Swaps in a minibinder against a staphylococcal CRM domain protein

A histidine sits in the middle of this site on the target, a CRM domain-containing protein from Staphylococcus. To one side run the lysine and arginines of a helix, and to the other lie a strand isoleucine and a short loop.

Target sequence: MLTGKQNRYLRSLAHNIDPIFQIGKAGINDNMIAQIDDTLENRELIKIHVLQNNFDDKNELASTLSDATKSEVVQVIGSMIVIYRESVDNKEITLP

Starting binder, 92 residues: DNELLKELEELKKKVDSLISETEKKLKKLGMTSETKDVDKAARKVKEEFGEEVEEDEDEIAEKIEDYRDMIDELKYIKEVLENLIAKAKAAQ

A model of the two together, with the target as the first chain:
Amino acid sequence: MLTGKQNRYLRSLAHNIDPIFQIGKAGINDNMIAQIDDTLENRELIKIHVLQNNFDDKNELASTLSDATKSEVVQVIGSMIVIYRESVDNKEITLP
Amino acid sequence: DNELLKELEELKKKVDSLISETEKKLKKLGMTSETKDVDKAARKVKEEFGEEVEEDEDEIAEKIEDYRDMIDELKYIKEVLENLIAKAKAAQ
């Protein structure tokens, strides 16, 4: 679980990254979860864009992703979900 | 219809004003085109105005991030309003 200072640090990093996944009308599926899981191992911090044609609750979408990938939700803001997971083999982010 | 469009455009103007005000606050807190590091900006504020500012560097950095988050939320709201305005104009 992230401390408040760790969360702020990750939010600051997230301002400089572009989303690399999109959640559309079909929602979240197993292929997407697997791709997100692999990408978290490589990048640790990723941003996911919830398209306007998806009407699901973004906080619920974030919880689903967090549970499925064992990641932490950094923020849900606007149309974006930001999640973080420390990499086993590719650690680059040092939390304060 | 026409009253909905007027309300949407008025809300868009208020959102634009809030974005501008918040950007000015960020600039006063040291977030410029040359200084994009939040911790560095907070340190400069504390060094320059230390006697007048009660917050420590971490608290200043948190305020900066809160303003940046606020701008992101307002820009999203603006995008939603622009889409609604376009739909309202097409329906008239």

Every structure and every effect reported here comes from a computed prediction of the complex, and none is measured.

The starting binder meets the target mostly through its third helix. Binder Asp58 pairs with target Lys5, while Ala61, Glu62 and Glu65 lie against target Arg8, which also pairs with Asp39 from the binder's second helix. Binder Glu62, Asp66 and Asp69 form salt bridges to target Arg11, and Glu65, Arg68, Asp69 and Asp72 surround target His15. Farther along, binder Glu73 and Tyr76 reach the target loop at Gly78 and Ser79. Each mutant is made from the running best, initially this design, and compared with it.

The predicted effect of A61W with R68P is a reduction in binding. Binder Ala61 and Arg68 rest on target Arg8 and His15 beforehand, and the mutant cannot be placed reliably. Proline probably disrupts the third helix and tryptophan may crowd the interface, but their effects cannot be separated.

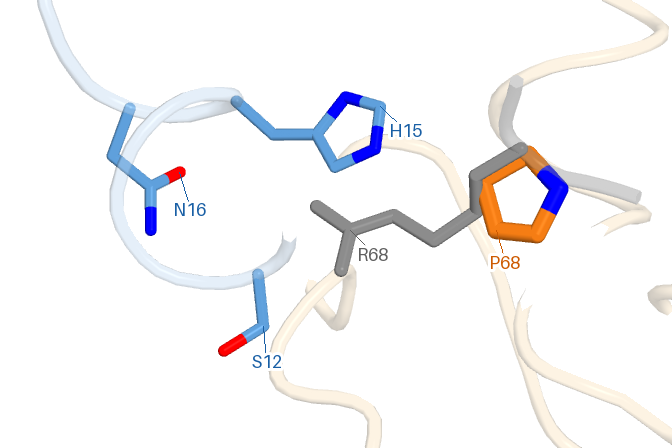
R68P laid onto the earlier design's pose near target Ser12, His15 and Asn16, with the old side chain gray, the new one orange and target residues blue. Here and below, any dashes link polar atoms that lie close in one sampled model; the text goes by what most predictions agree on, which may be fewer bonds.

With D69V in place, the binder is expected to bind worse. Binder Asp69 pairs with target Arg11, hydrogen bonds to His15 and touches Ile77, linking the target's helix and strand. Valine can supply neither polar interaction, which may be why no dependable pose emerges.

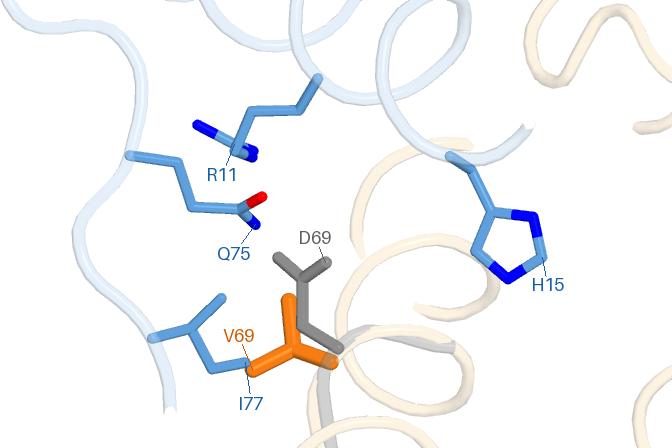
D69V among target Arg11, His15, Gln75 and Ile77.

The predicted affinity conferred by D72K trails that of the running best. Binder Asp72 hydrogen bonds to target His15, whereas the lysine mutant has no clear docking position. A positive charge is plausibly unwelcome on a surface that is already basic.

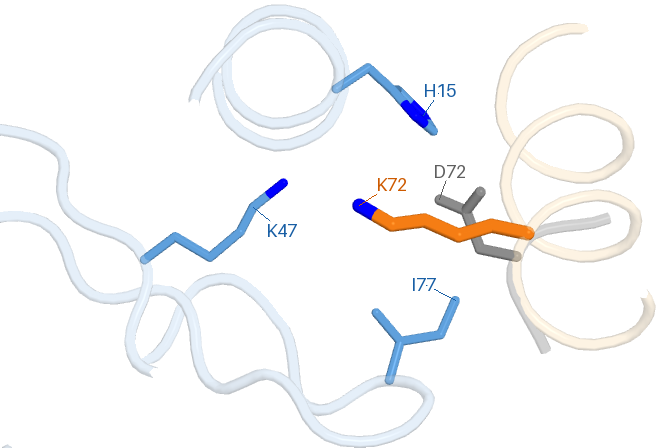
D72K beside target His15, Lys47 and Ile77.

Under D66N and E79W, the computed affinity moves downward. Binder Asp66 forms a salt bridge with target Arg11, and Glu79, farther along the same helix, has no stable partner. The mutant's placement is uncertain, so the cost could come from the neutralized bridge, the bulky tryptophan or the overall loss of negative charge.

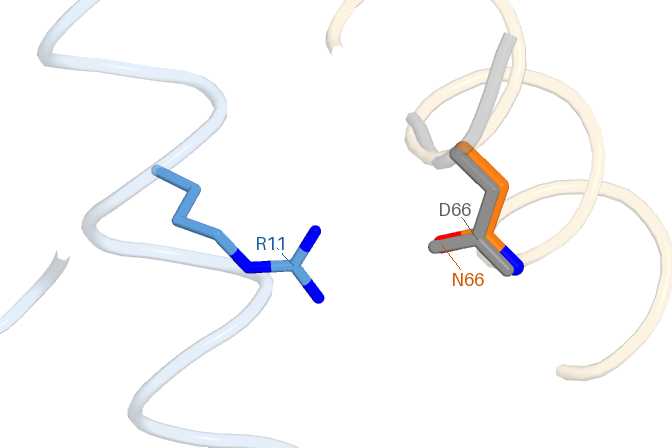
D66N next to target Arg11.

Introduced into the running best, E65V greatly tightens predicted binding. Binder Glu65 lies against target Arg8 and Ser12 and hydrogen bonds to His15. Valine gives up that bond and nestles against Arg8, Arg11 and Ser12. Elsewhere, binder Arg68 gains a hydrogen bond to the backbone of target Ser12, and binder Ala61 eases away from Arg8. The likely lesson is that arginine has a nonpolar stem as well as a charged tip, and a compact hydrophobic residue suits the space between such stems. This mutant becomes the running best.

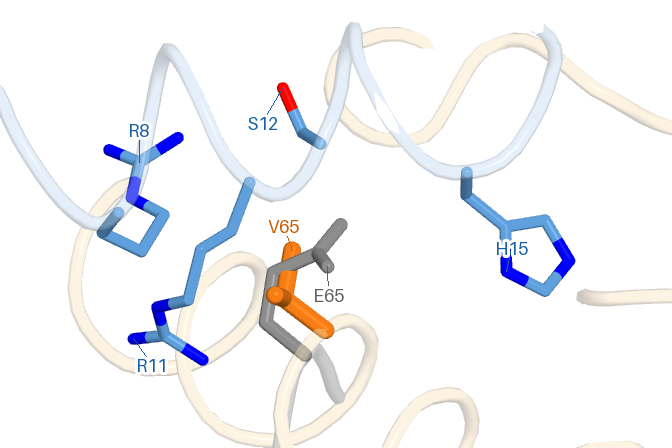
E65V among target Arg8, Arg11, Ser12 and His15.

The computed verdict on D72M is essentially unchanged binding. The binder trades the aspartate's hydrogen bond to target His15 for methionine packing against target Ile77. The exchange appears about even, and the swap is not kept.

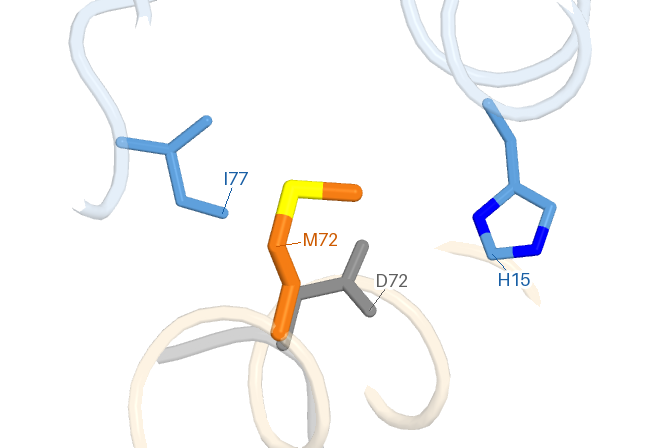
D72M with target His15 and Ile77.

The modelled effect of D58G is a large reduction in binding. Binder Asp58, early in the third helix, pairs with target Lys5, and glycine holds no lasting contact. Losing the salt bridge is a likely cause, and glycine's flexibility may also fray the helix.

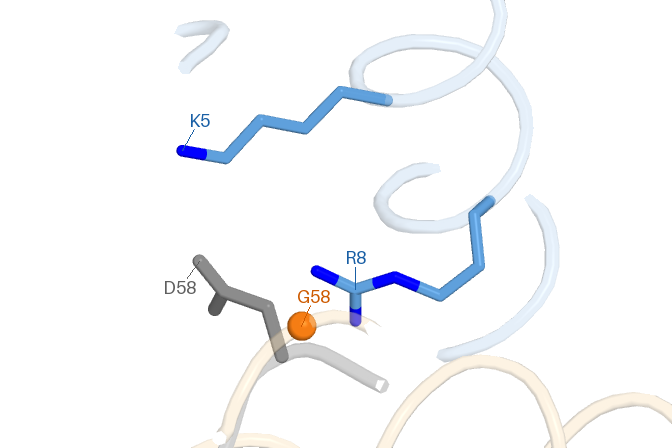
D58G near target Lys5 and Arg8.

Carrying D66T and D69A, the binder is predicted to bind far worse. In the running best both aspartates pair with target Arg11, and Asp69 also hydrogen bonds to target Gln75 and touches Ile77. The mutant finds no convincing pose. Stripping these acids from around Arg11 probably explains the loss, though each swap's share is unknown.

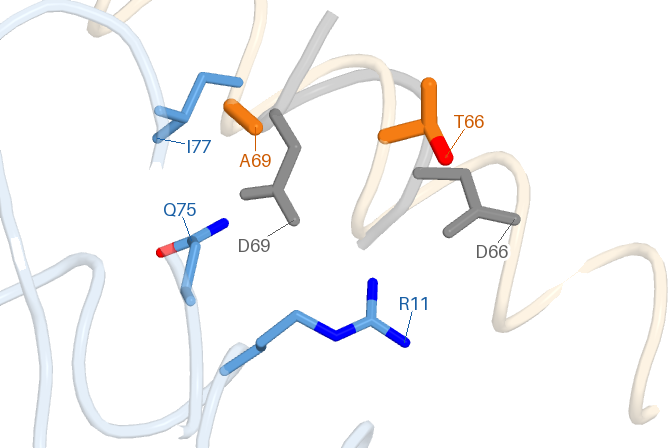
D66T and D69A with target Arg11, Gln75 and Ile77.

The expected affinity with D58Q falls far short of the running best. Glutamine can hydrogen bond, but it lacks the charge that binder Asp58 offers target Lys5, and the complex is no longer modelled with confidence. Since glutamine suits helices well and still fares badly, as glycine does, charge looks like the important property here.

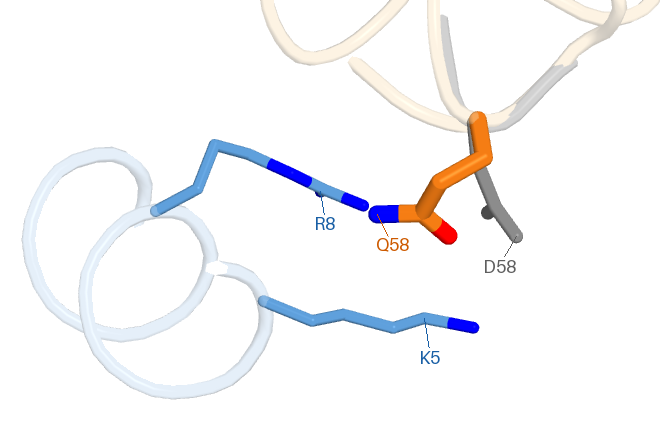
D58Q laid onto the earlier design's pose, beside target Lys5 and Arg8.

Under A61K and E62Y, predicted affinity drops sharply. Binder Ala61 only grazes target Arg8 and Glu62 lies against it, while the new side chains cannot be located with any certainty. Lysine in place of alanine and tyrosine in place of an acid both make the binder more positive opposite a basic helix, which may cause repulsion.

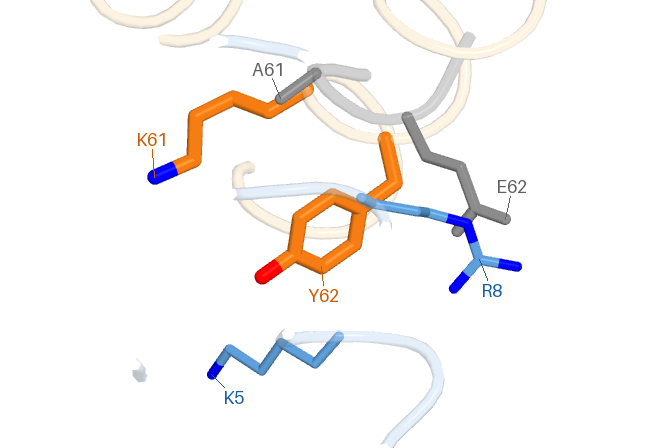
A61K and E62Y near target Lys5 and Arg8.

Built into the running best, R68L and D72M tighten modelled binding. Binder Leu68 stays against target His15 but loses the arginine's hydrogen bond to the Ser12 backbone. Binder Met72 replaces a hydrogen bond to His15 with packing across target His15, Ile77 and Met80, and the backbone of binder Lys36, in a loop, gains a hydrogen bond to target Asn16. Because D72M alone is neutral, the gain seems to need Leu68, either by itself or as part of a nonpolar patch with Met72 around the histidine ring. Both swaps are carried forward.

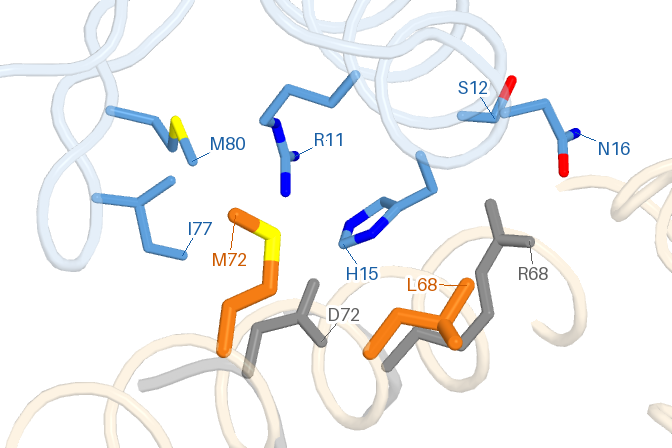
R68L and D72M among target Arg11, Ser12, His15, Asn16, Ile77 and Met80.

The predicted verdict on E62D with E79P is greatly reduced binding. Binder Asp62 forms a salt bridge with target Arg8, where the glutamate simply packs. Pro79 loses the glutamate's faint contact with target Gln52, and the hydrogen bond from binder Asn83 to Gln52 also goes. A proline distorting the third helix is the more natural suspect, but neither swap is tested alone.

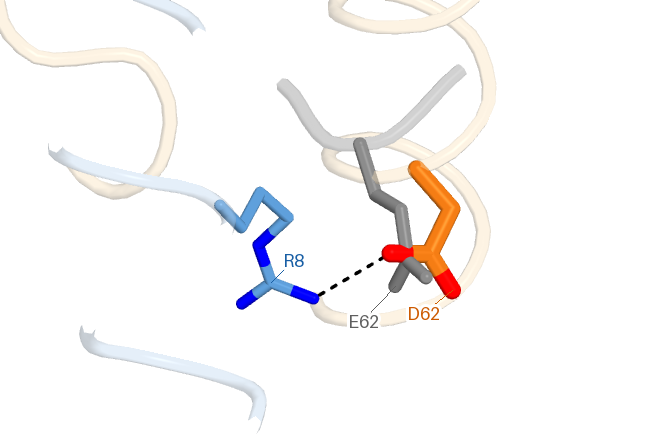
E62D next to target Arg8.

The computed effect of K36I with D58E is neutral. Binder Ile36 keeps the backbone hydrogen bond to target Asn16 and adds contact with His15. Binder Glu58 lies along target Lys5 and moves its salt bridge to Arg8, which binder Ala61 touches again. This fits the idea that position 58 needs an acid and tolerates either length. The running best stays as it is.

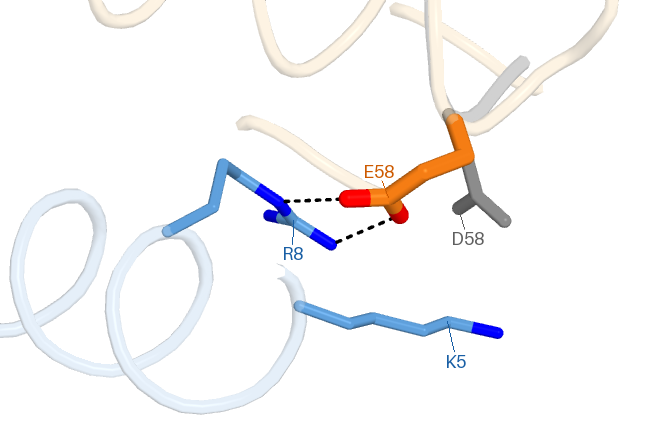
D58E with target Lys5 and Arg8.

With E62Y and D66E in place, the binder is expected to bind about as well as before. Binder Tyr62 rests on target Arg8 as the glutamate does, while Glu66 fails to maintain the aspartate's salt bridge to Arg11. That bridge therefore seems dispensable in this setting. The tolerated tyrosine also casts suspicion on A61K in the earlier pairing, although the background differs. Neither swap is kept.

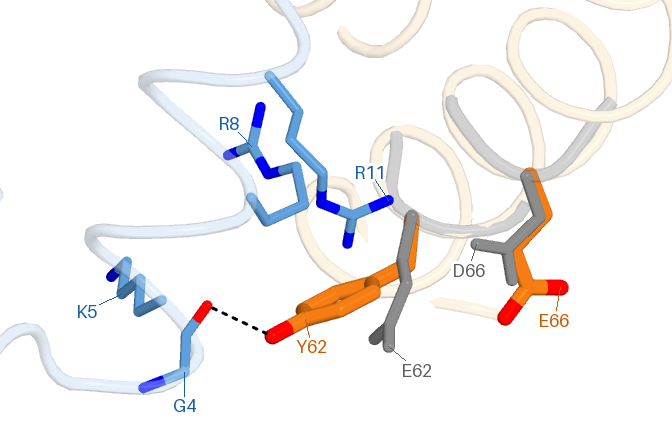
E62Y and D66E near target Gly4, Lys5, Arg8 and Arg11.

The modelled affinity conferred by M72S and Y76F roughly equals that of the running best. Binder Ser72 touches target Ile77 but no longer His15 or Met80, and binder Glu62 slips off Arg8. Phe76 covers target Gly78 and Ser79 just as tyrosine does. Apparently neither the methionine's reach nor the tyrosine's hydroxyl is essential, and the mutant is set aside.

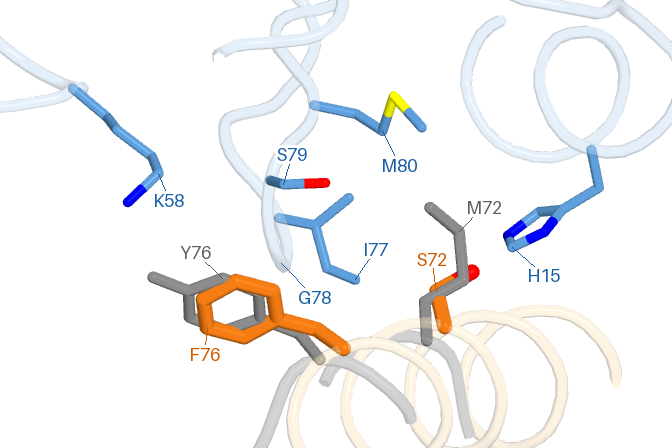
M72S and Y76F with target His15, Lys58, Ile77, Gly78, Ser79 and Met80.

Under M72V and N83S, predicted affinity moves upward. Binder Val72 keeps only target Ile77 from the methionine's partners, and Ser83, late in the third helix, drops the asparagine's hydrogen bond to target Gln52. The contacts do not explain the gain, and neither swap can claim it alone. Both enter the running best.

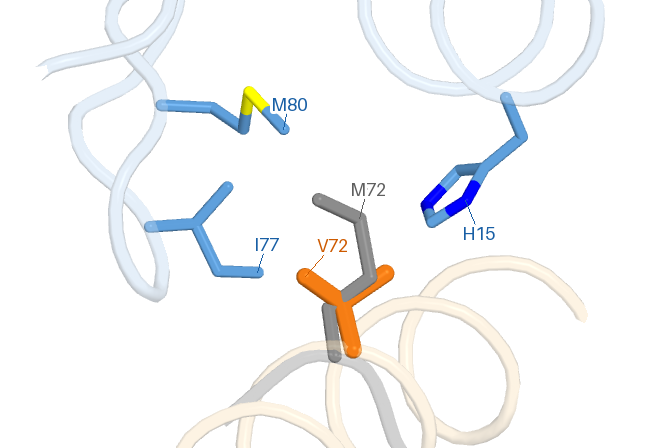
M72V beside target His15, Ile77 and Met80.

Added to the running best, D69V and E79R greatly loosen predicted binding. Binder Asp69 engages target Arg11, His15 and Ile77, whereas Glu79 merely brushes Gln52. No trustworthy pose remains after the swaps. The result agrees with the earlier loss from D69V alone, and the charge reversal at position 79 may add to it.

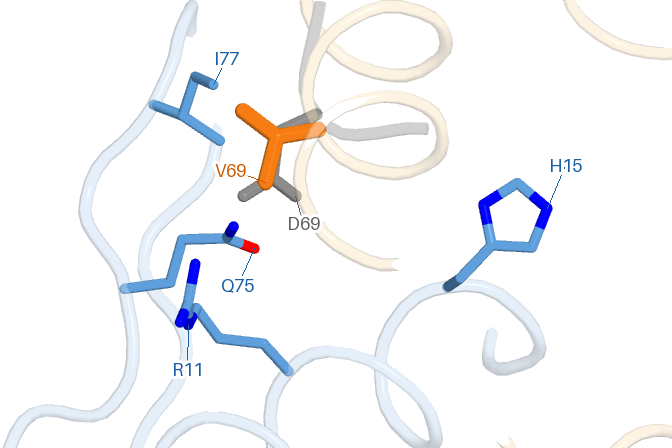
D69V with target Arg11, His15, Gln75 and Ile77.

The modelled verdict on L68T with E73D is much weaker binding. Binder Thr68 still touches target His15, and Asp73 retains the glutamate's contact with Ile77 and its hydrogen bond to the Gly78 backbone. The unchanged partners leave the loss unexplained. Both new side chains are shorter and less favorable in a helix, so a looser fit or a less stable helix is possible.

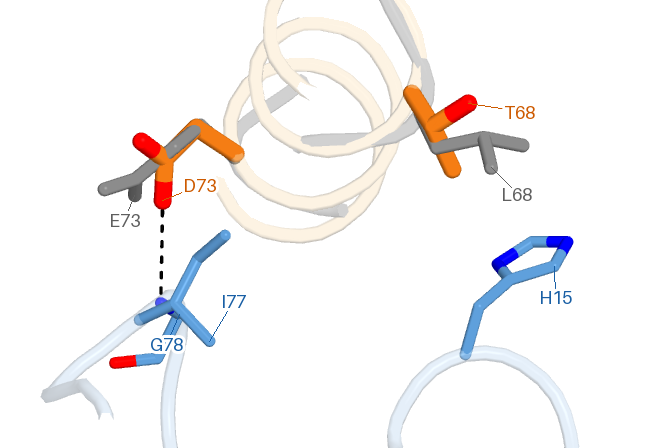
L68T and E73D near target His15, Ile77 and Gly78.

The predicted effect of D69E is a large reduction in binding. Binder Glu69 still pairs with target Arg11 and touches Ile77, but it also lies along Arg11 and hydrogen bonds to Gln75 instead of His15. Binder Asp66 loses its own bridge to Arg11. With charge conserved, the extra methylene seems to push the carboxylate out of its favored position.

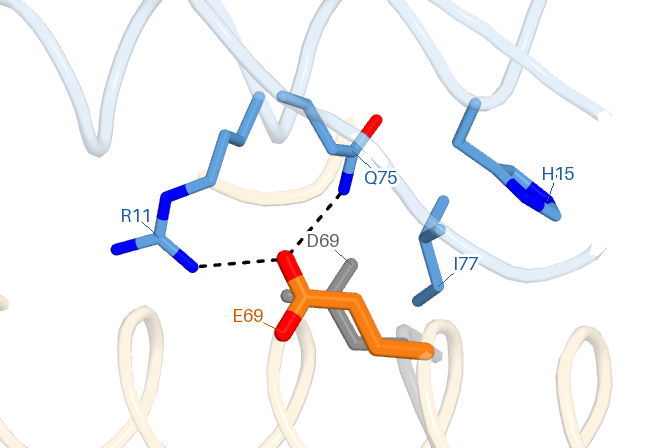
D69E among target Arg11, His15, Gln75 and Ile77.

The best design overall is the mutant that adds M72V and N83S, and it differs from the start by E65V, R68L, D72V and N83S. It is predicted to bind far better than the starting binder, and its interface is modelled with confidence.

Final sequence: DNELLKELEELKKKVDSLISETEKKLKKLGMTSETKDVDKAARKVKEEFGEEVEEDEDEIAEKIVDYLDMIVELKYIKEVLESLIAKAKAAQ

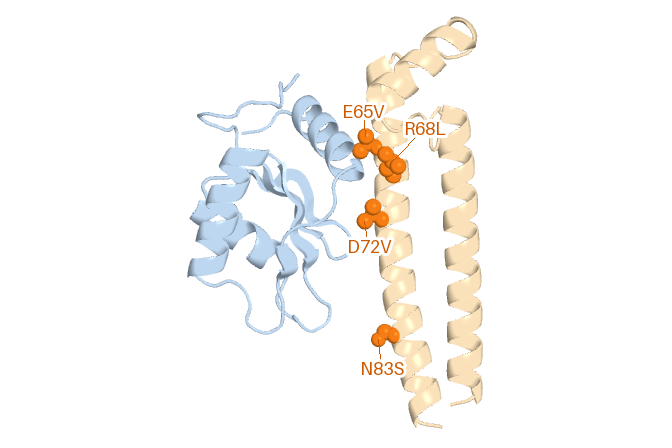
The whole final complex, with the target pale blue, the binder pale orange and the side chains that differ from the start as orange spheres.

Against this target, the predictions favor a helix that combines well-placed acids with modestly sized hydrophobic residues. Binder position 69 wants aspartate specifically, reaching target Arg11 and His15, and even glutamate substitutes poorly. Position 58 wants an acid of either length near target Lys5 and Arg8. Between them, valine at 65 against target Arg8, Arg11 and Ser12 gives the clearest gain, and leucine is favored at 68 against His15.

Binder position 72, over target Ile77, accepts several side chains, with valine in the best design and lysine disfavored. Positions 62, 66 and 76 show some latitude, judging from paired swaps to tyrosine, glutamate and phenylalanine respectively. The best design keeps Glu73 on the backbone of target Gly78 and an aromatic ring at 76 over that loop. It also has support from binder Lys36, Val38 and Asp39 at target Asn16, Ser12 and Arg8, though Val38 and Asp39 are never varied. The predictions argue against removing the acids at 58 and 69 and, less directly because the swaps mostly come in pairs, against adding positive charge along the binding helix, putting proline in it, or shortening the side chains at 68 and 73 together.